# Mutating a nanobody against a Microvirga DUF6894 protein

The target is a DUF6894 domain-containing protein from Microvirga, possibly just one domain of it.

Target sequence: MPRFYFDVRDGAKFMPDDAGVELDSLEAAQRVAAEAAAEAAAKIGQDCLLQDDAQDVRVEVRNEHRQRVLTVTVSLEIHRVEPPPCA

Starting nanobody (VHH), numbered sequentially along the chain: QVQLVESGGGLVQAGGSLRLSCAASESISSFAVMGWFRQAPGPEREFVATIFIRSGGAYYRNSVKGRFTISRDNAKNTVYLQMNNMKPEDTAVYYCAAGDFFIFSSPSGFDYWGQGTQVTVSS

This is the structural model for those sequences.
């Protein structure tokens, strides 16, 4: 049963996964990483509003040899729209 | 101060069932993840099951898939682990854990821990 490690980066904060979880396949690991990234993005949207106009969360998946095999990134960007000039 | 209190542990025969409860001292909706870890004799707590509190998405150690179910009750500030078809290898101290970050399978990603409840499965 292959083991995968799910490291999380949130701005300057990095939390390595030093235990990992056994999953049936890389496809299963991709689904787990995508859900974890989506959950992190949802919490950022609920909590963080106004220190930066952009914020990233990244889940980096490593295989049982500790090699990075995929990354899921979710970004929040705030672009304030000015009224268009009269033409 | 966050406190997590486990209950429901005990002695069960192989093939039997137990339900663990973890009551939190504050709203569980404030956490990103909650879950169950277990420790048999040895230095490391191993992942059993975790749940993302917002979505209800649940993840399991492969050896317990199909036998264990994690669930949450936000109104009671409680997370449950239903353990069916138990085996002697499930014998361990079970710990409830909660975290504010999105590591879901490693003990290092969890900020709050209960004191543990003993589960013993006899053959």

Every structure and binding outcome described here comes from computational prediction, not from measurement.

## Step 1: S105K

S105, in the nanobody's CDR3, hydrogen bonds to target D17. With lysine in its place, the design scores below the starting sequence, which remains the baseline.

The mutant cannot be placed on the target with confidence, so its contacts are unknown. Lysine might seem a natural partner for aspartate, but its long side chain may not fit where serine does.

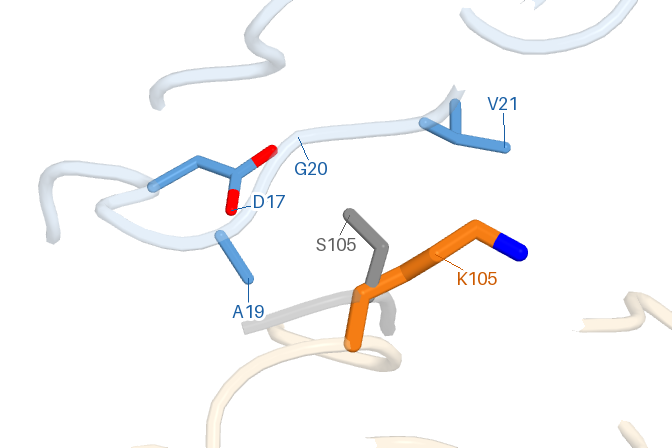
S105K near target D17, A19, G20 and V21, with the old side chain in gray, the new one in orange and target residues in blue. Each close-up shows one of several predicted models, with close polar atoms joined by dashes; the text counts only contacts that most of the models share.

## Step 2: G109Y

G109 in CDR3 has no side chain and only grazes target M15. Tyrosine makes the modelled interaction stronger, and G109Y joins the baseline.

The new ring lies against target M15 and P16, and the residue hydrogen bonds to the P16 backbone. Methionine and proline both pair well with aromatic rings, so tyrosine probably makes use of an underused surface. The gain comes even though binder F101 loses target V8 and D10, and S105 loses its bond to D17.

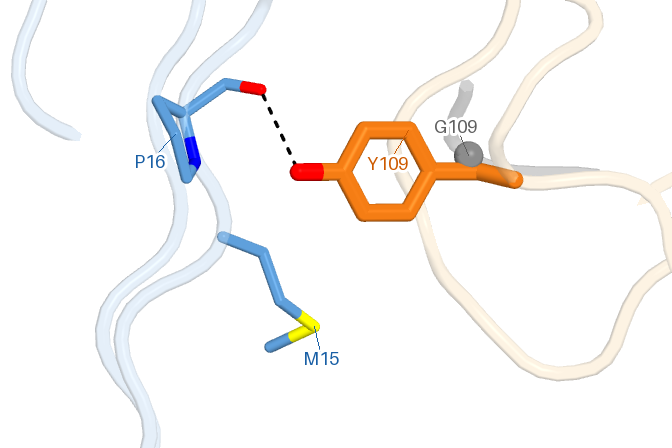
G109Y beside target M15 and P16.

## Step 3: F101S

F101, also in CDR3, now rests against target K13 and M15. The serine version is superior by the score and becomes the baseline.

S101 only brushes M15, so the contacts do not explain the improvement. One possibility is that a small polar residue lets the loop settle more comfortably beside M15, which Y109 already covers.

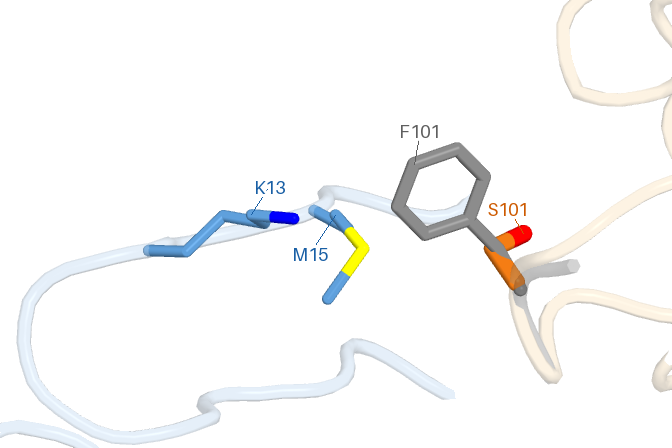
F101S with target K13 and M15.

## Step 4: R54K

R54 in CDR2 forms a salt bridge with target E39 and leans on A42. Lysine keeps the positive charge, yet the design scores far below the baseline and is dropped.

K54 still touches A42, but the salt bridge is gone. It makes a backbone hydrogen bond to E39, as its neighbour S55 now does too. Charge alone seems insufficient here: the reach and flat guanidinium group of arginine probably suit this carboxylate better.

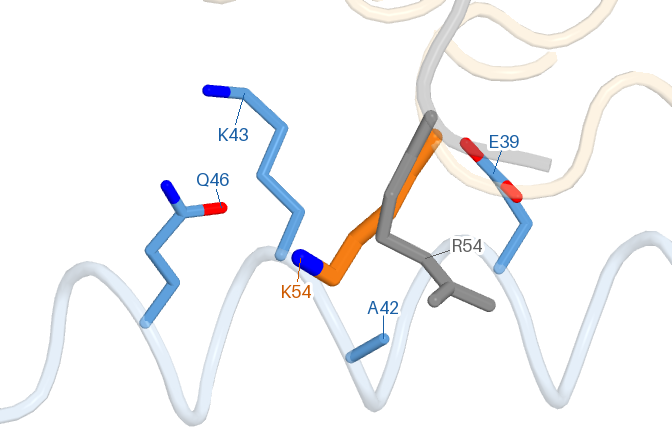
R54K among target E39, A42, K43 and Q46.

## Step 5: F104Y

F104 in CDR3 sits against a hydrophobic patch made of target F6, V21 and V32. Adding a hydroxyl to the ring makes the modelled interaction much weaker, so phenylalanine stays.

Y104 keeps V21 and V32 but loses F6, and a new contact between framework F47 and V21 does not compensate. The likely problem is that the hydroxyl needs extra room and a polar partner, which this patch is poorly equipped to offer.

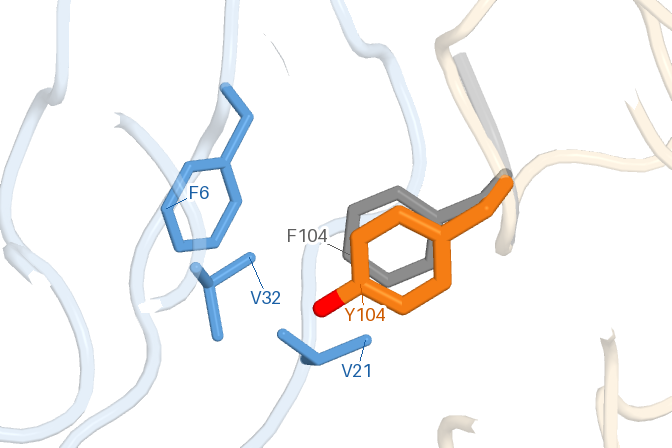
F104Y at target F6, V21 and V32.

## Step 6: I103H

I103 in CDR3 contacts target V8 and M15, both on strands, and the loop residue D17. Histidine here is far inferior by the score and is not kept.

H103 retains those neighbours and even adds hydrogen bonds to the backbone of F6 and M15. Those bonds may not repay the cost of stripping water from a polar ring and burying it beside valine and methionine.

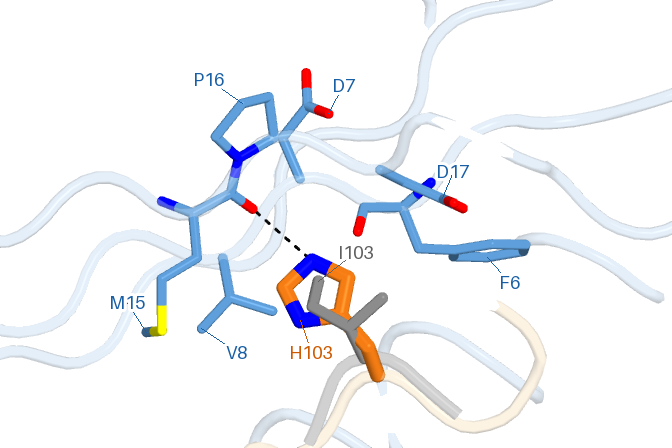
I103H with target F6, V8, M15 and D17.

## Step 7: F52K

F52 in CDR2 lies on a target helix, touching A36 and E39. The lysine mutant scores far below the baseline, which is left as it is.

K52 touches E39 without forming a salt bridge and loses A36. Elsewhere, binder I103 comes away from M15, while S55 gains a backbone hydrogen bond to E39. Despite the acidic residues nearby, this position seems to need nonpolar bulk against the helix.

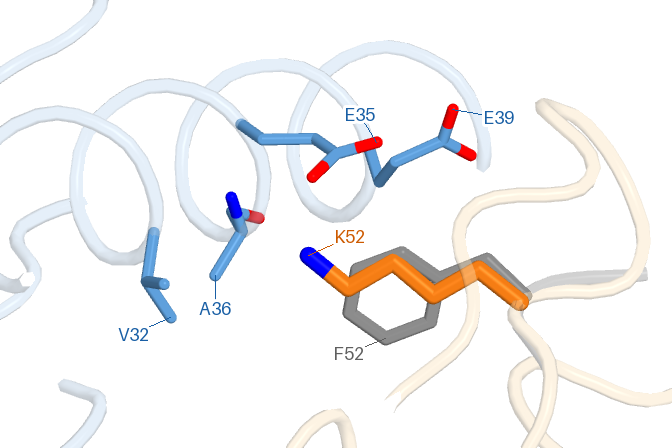
F52K facing target E35, A36 and E39.

## Step 8: S101L

S101 has only a glancing contact with target M15. When it becomes leucine, the modelled interaction gets much weaker, and serine is retained.

L101 does make a fuller contact with M15, which would ordinarily look favorable. However, both phenylalanine and leucine have now lost to serine here. That suggests a cost to hydrophobic bulk, perhaps through crowding of CDR3, though the contacts do not reveal the cause.

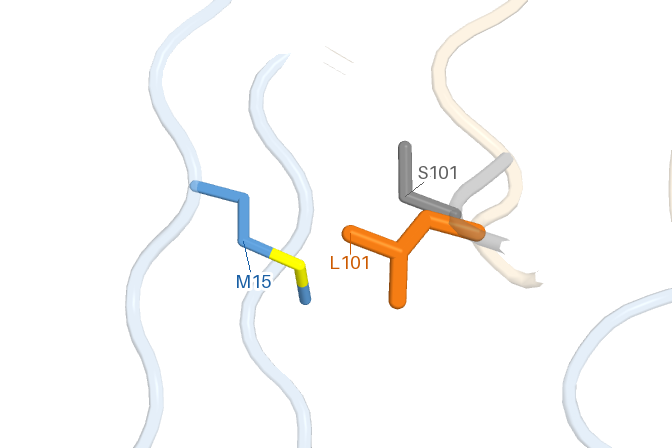
S101L next to target M15.

## Step 9: Y109L

Y109 covers target M15 and P16 and hydrogen bonds to the P16 backbone. Leucine proves far inferior by the score, so the baseline keeps tyrosine.

L109 holds on to M15 but loses both the packing and the hydrogen bond at P16. The contact with target F6 also passes from binder F104 to I103. Being hydrophobic is apparently not enough, and engaging P16 looks like an important part of what tyrosine provides.

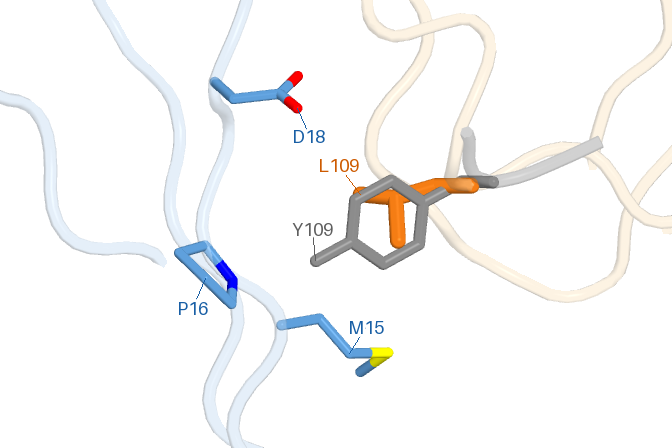
Y109L near target M15, P16 and D18.

## Step 10: Y59R

Y59 in CDR2 rests on target V32 and hydrogen bonds to E35. With arginine the design scores about level with the baseline, and the mutation is not adopted.

R59 gives up V32 and forms a salt bridge with E35. The two effects plausibly cancel, suggesting that there is more than one workable way to engage this glutamate.

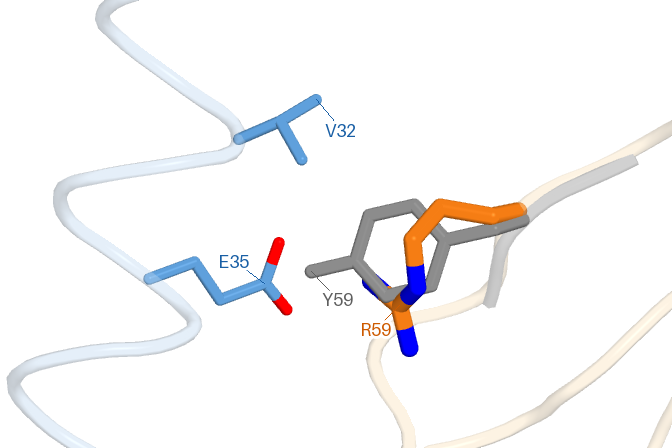
Y59R with target V32 and E35.

## Step 11: Y109P

The tyrosine lying over target M15 and P16 is now exchanged for proline. The modelled interaction becomes much weaker, and Y109 stays.

P109 has no consistent contact with the target, and binder S105 loses its hydrogen bond to the G20 backbone. New contacts from F47 to target V21 and from Y59 to E35 do not make up for this. Like leucine, proline fails to engage P16, and its rigid backbone may also distort CDR3.

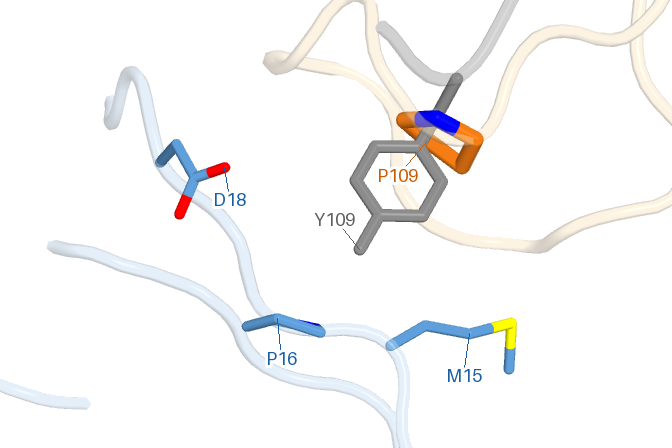
Y109P in the vicinity of target M15, P16 and D18.

## Step 12: S108E

S108 in CDR3 hydrogen bonds to target D18. The glutamate variant scores far below the baseline and is discarded.

E108 puts a negative charge close to D18, so repulsion is the likely cause. Binder S106 also loses its own bond to D18, pairing instead with D17 and the A19 backbone. A neutral hydroxyl appears much better suited to this acidic loop.

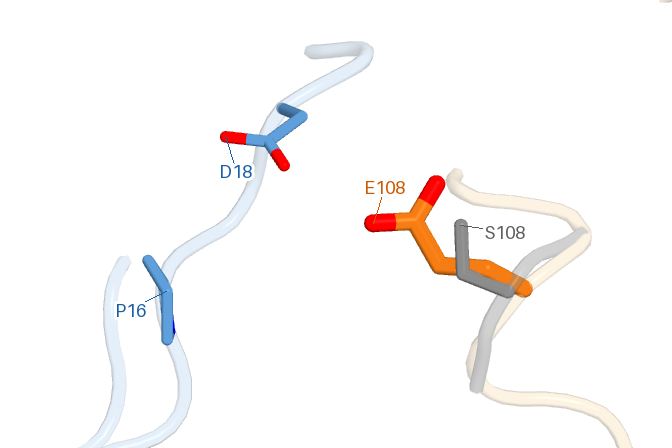
S108E beside target P16 and D18.

## Step 13: F104L

F104, whose ring spans target F6, V21 and V32, is changed to leucine. The result is inferior by the score and is not carried forward.

L104 reaches only V21. Other contacts shift too: binder R54 gains a backbone bond to E39, a contact with K43 and a bond to Q46, while S55 loses its bond to E39, I103 loses M15 and S108 loses D18. Leucine may fit the patch less well, but with so much rearrangement the cause is hard to isolate.

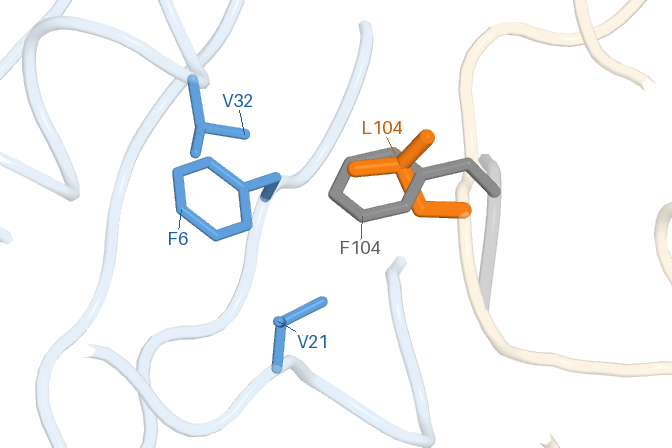
F104L against target F6, V21 and V32.

## Step 14: F102V

F102 in CDR3 touches E39, A40 and K43 on the target helix. With valine, the design scores above the baseline and replaces it.

V102 gives up K43, keeps E39 and A40, and gains V8 and A36, so it touches both strand and helix. Binder I53 and R54 gain backbone hydrogen bonds to E39, and S29 gains one to Q46, although S55 loses a bond to E39. The compact side chain probably fits between strand and helix better than the ring, letting neighbouring loops settle against the target.

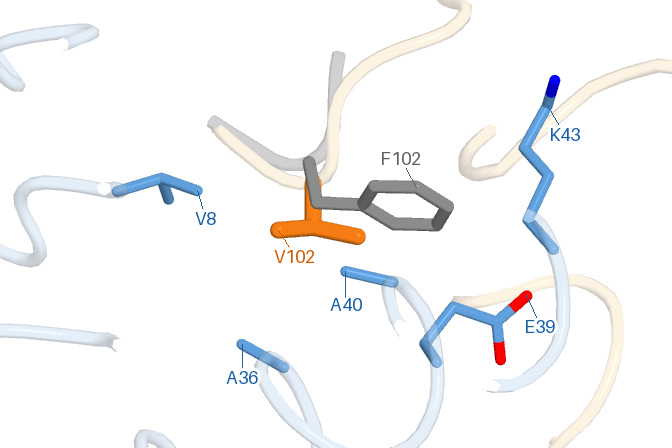
F102V among target V8, A36, E39, A40 and K43.

## Step 15: S29L

S29 in CDR1 makes a backbone hydrogen bond to target Q46. Leucine leaves the modelled interaction essentially unchanged, so the baseline keeps serine.

L29 makes the same bond, and framework N62 loses its contact with target E22 at no evident cost. The side chain at position 29 probably matters little because the interaction runs through the backbone.

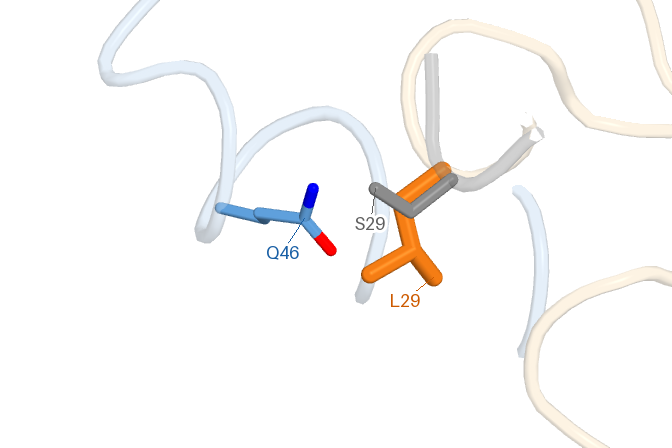
S29L next to target Q46.

## Step 16: F104I

In the baseline that now includes V102, F104 still contacts target F6, V21 and V32. Isoleucine there is about equal by the score and is not adopted.

Like leucine, I104 touches only V21. Binder S30 gains a backbone hydrogen bond to K43, while I53 and S55 lose theirs to E39. Losing F6 and V32 is therefore not always costly, and the contacts do not explain why isoleucine fares better than leucine did. Its shape could matter, as could the different baseline.

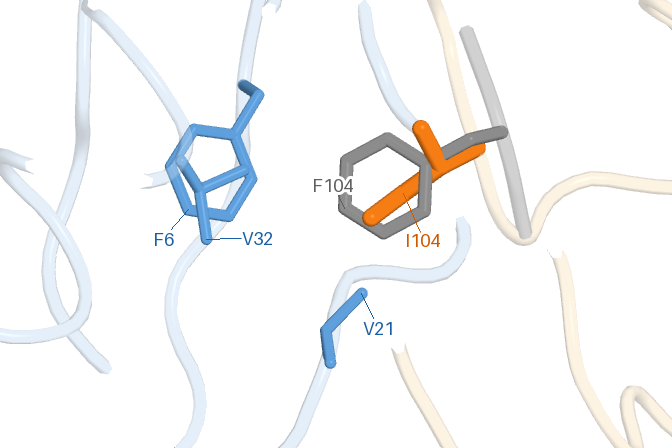
F104I with target F6, V21 and V32.

## Step 17: F52L

F52 now lies along target E35, A36 and E39. The leucine mutant scores roughly the same as the baseline, and phenylalanine remains.

L52 keeps E35 and E39 but loses A36. Lysine also lost A36 and fared far worse on an earlier baseline, so that contact alone is unlikely to be decisive. An uncharged, hydrophobic side chain seems to be the requirement, with the ring optional.

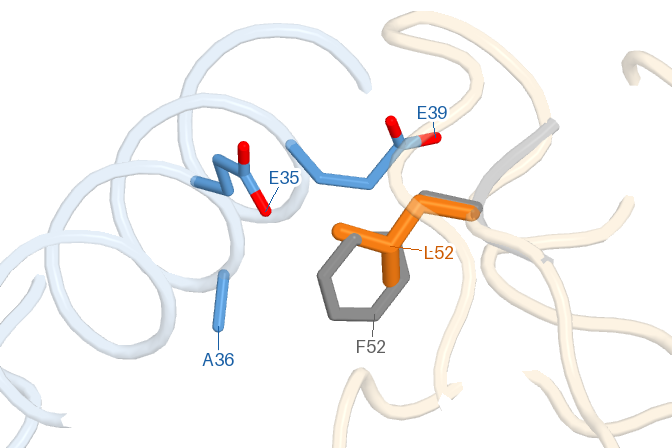
F52L along target E35, A36 and E39.

## Step 18: A32S

A32 in CDR1 sits against target K43. Serine makes no clear difference to the modelled interaction and is not taken up.

S32 only skims E39 and K43, and its hydroxyl finds no hydrogen bond with the target. This looks like a minor contact where either small residue will do.

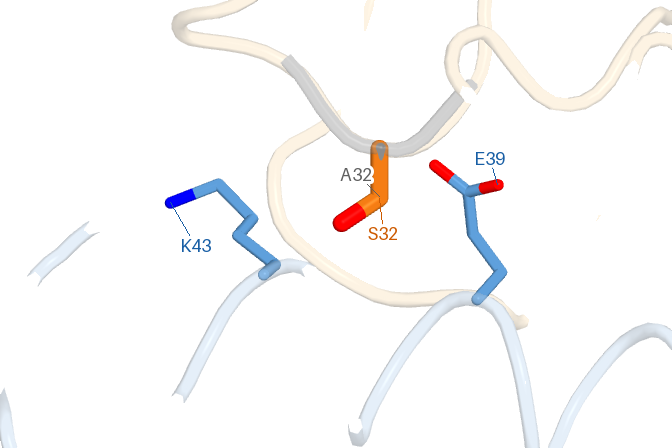
A32S near target E39 and K43.

## Step 19: S105H

S105 hydrogen bonds to the backbone of target G20. With histidine the modelled interaction gets weaker, so serine stays.

H105 keeps that bond, adds one to D17, and lies against A19, G20 and V21. Meanwhile binder I103 loses D17, and N62 trades packing for a hydrogen bond at E22. The richer contacts do not explain the decline, but since lysine also did worse, a small residue probably suits this spot best.

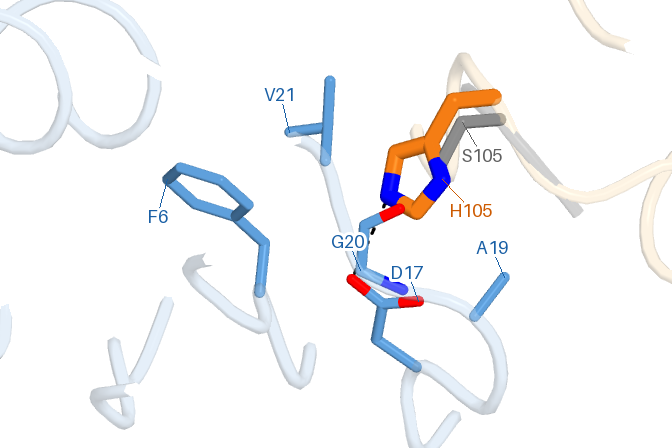
S105H with target D17, A19, G20 and V21.

## The resulting design

The best design carries G109Y, F101S and F102V, all in CDR3. It scores far above the starting nanobody, and its interface is predicted with confidence.

Final sequence: QVQLVESGGGLVQAGGSLRLSCAASESISSFAVMGWFRQAPGPEREFVATIFIRSGGAYYRNSVKGRFTISRDNAKNTVYLQMNNMKPEDTAVYYCAAGDSVIFSSPSYFDYWGQGTQVTVSS

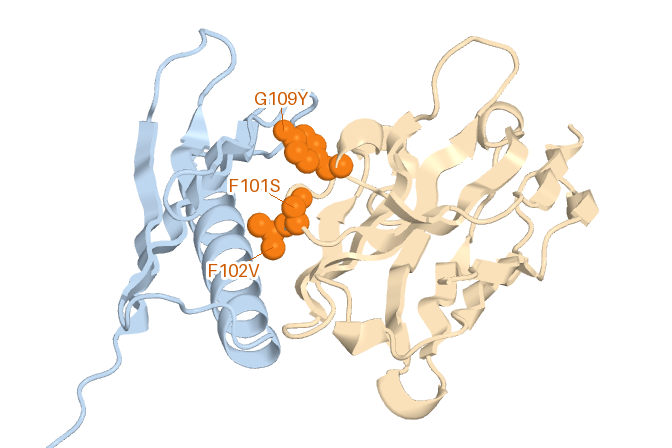
The whole final complex, with the target in pale blue, the binder in pale orange and the side chains that differ from the start as orange spheres.

## What this target wants from a binder

The predictions favor a hydrophobic CDR3 core with well-matched shapes: compact V102 between target V8 and the helix at A36 and A40, nonpolar I103 against V8 and M15, and F104 over F6, V21 and V32. Isoleucine is tolerated at 104, whereas leucine and especially tyrosine score lower. At 109 they favor tyrosine, which covers M15 and P16 and bonds to the P16 backbone, over glycine, leucine or proline.

Along the target helix, the favored arrangement is arginine at binder position 54 for the salt bridge to E39, phenylalanine or leucine at 52, and tyrosine or arginine at 59 to engage E35. Positions 29 and 32 look more forgiving.

Beside M15 and the target's acidic loop, the predictions prefer serine at binder positions 101, 105 and 108. They disfavor bulk at 101 and 105, a negative charge near D18, polar histidine at 103, and lysine at 52 or 54. Several mutations that add contacts score lower, so predicted binding seems to depend more on how well a side chain fits than on how much it touches.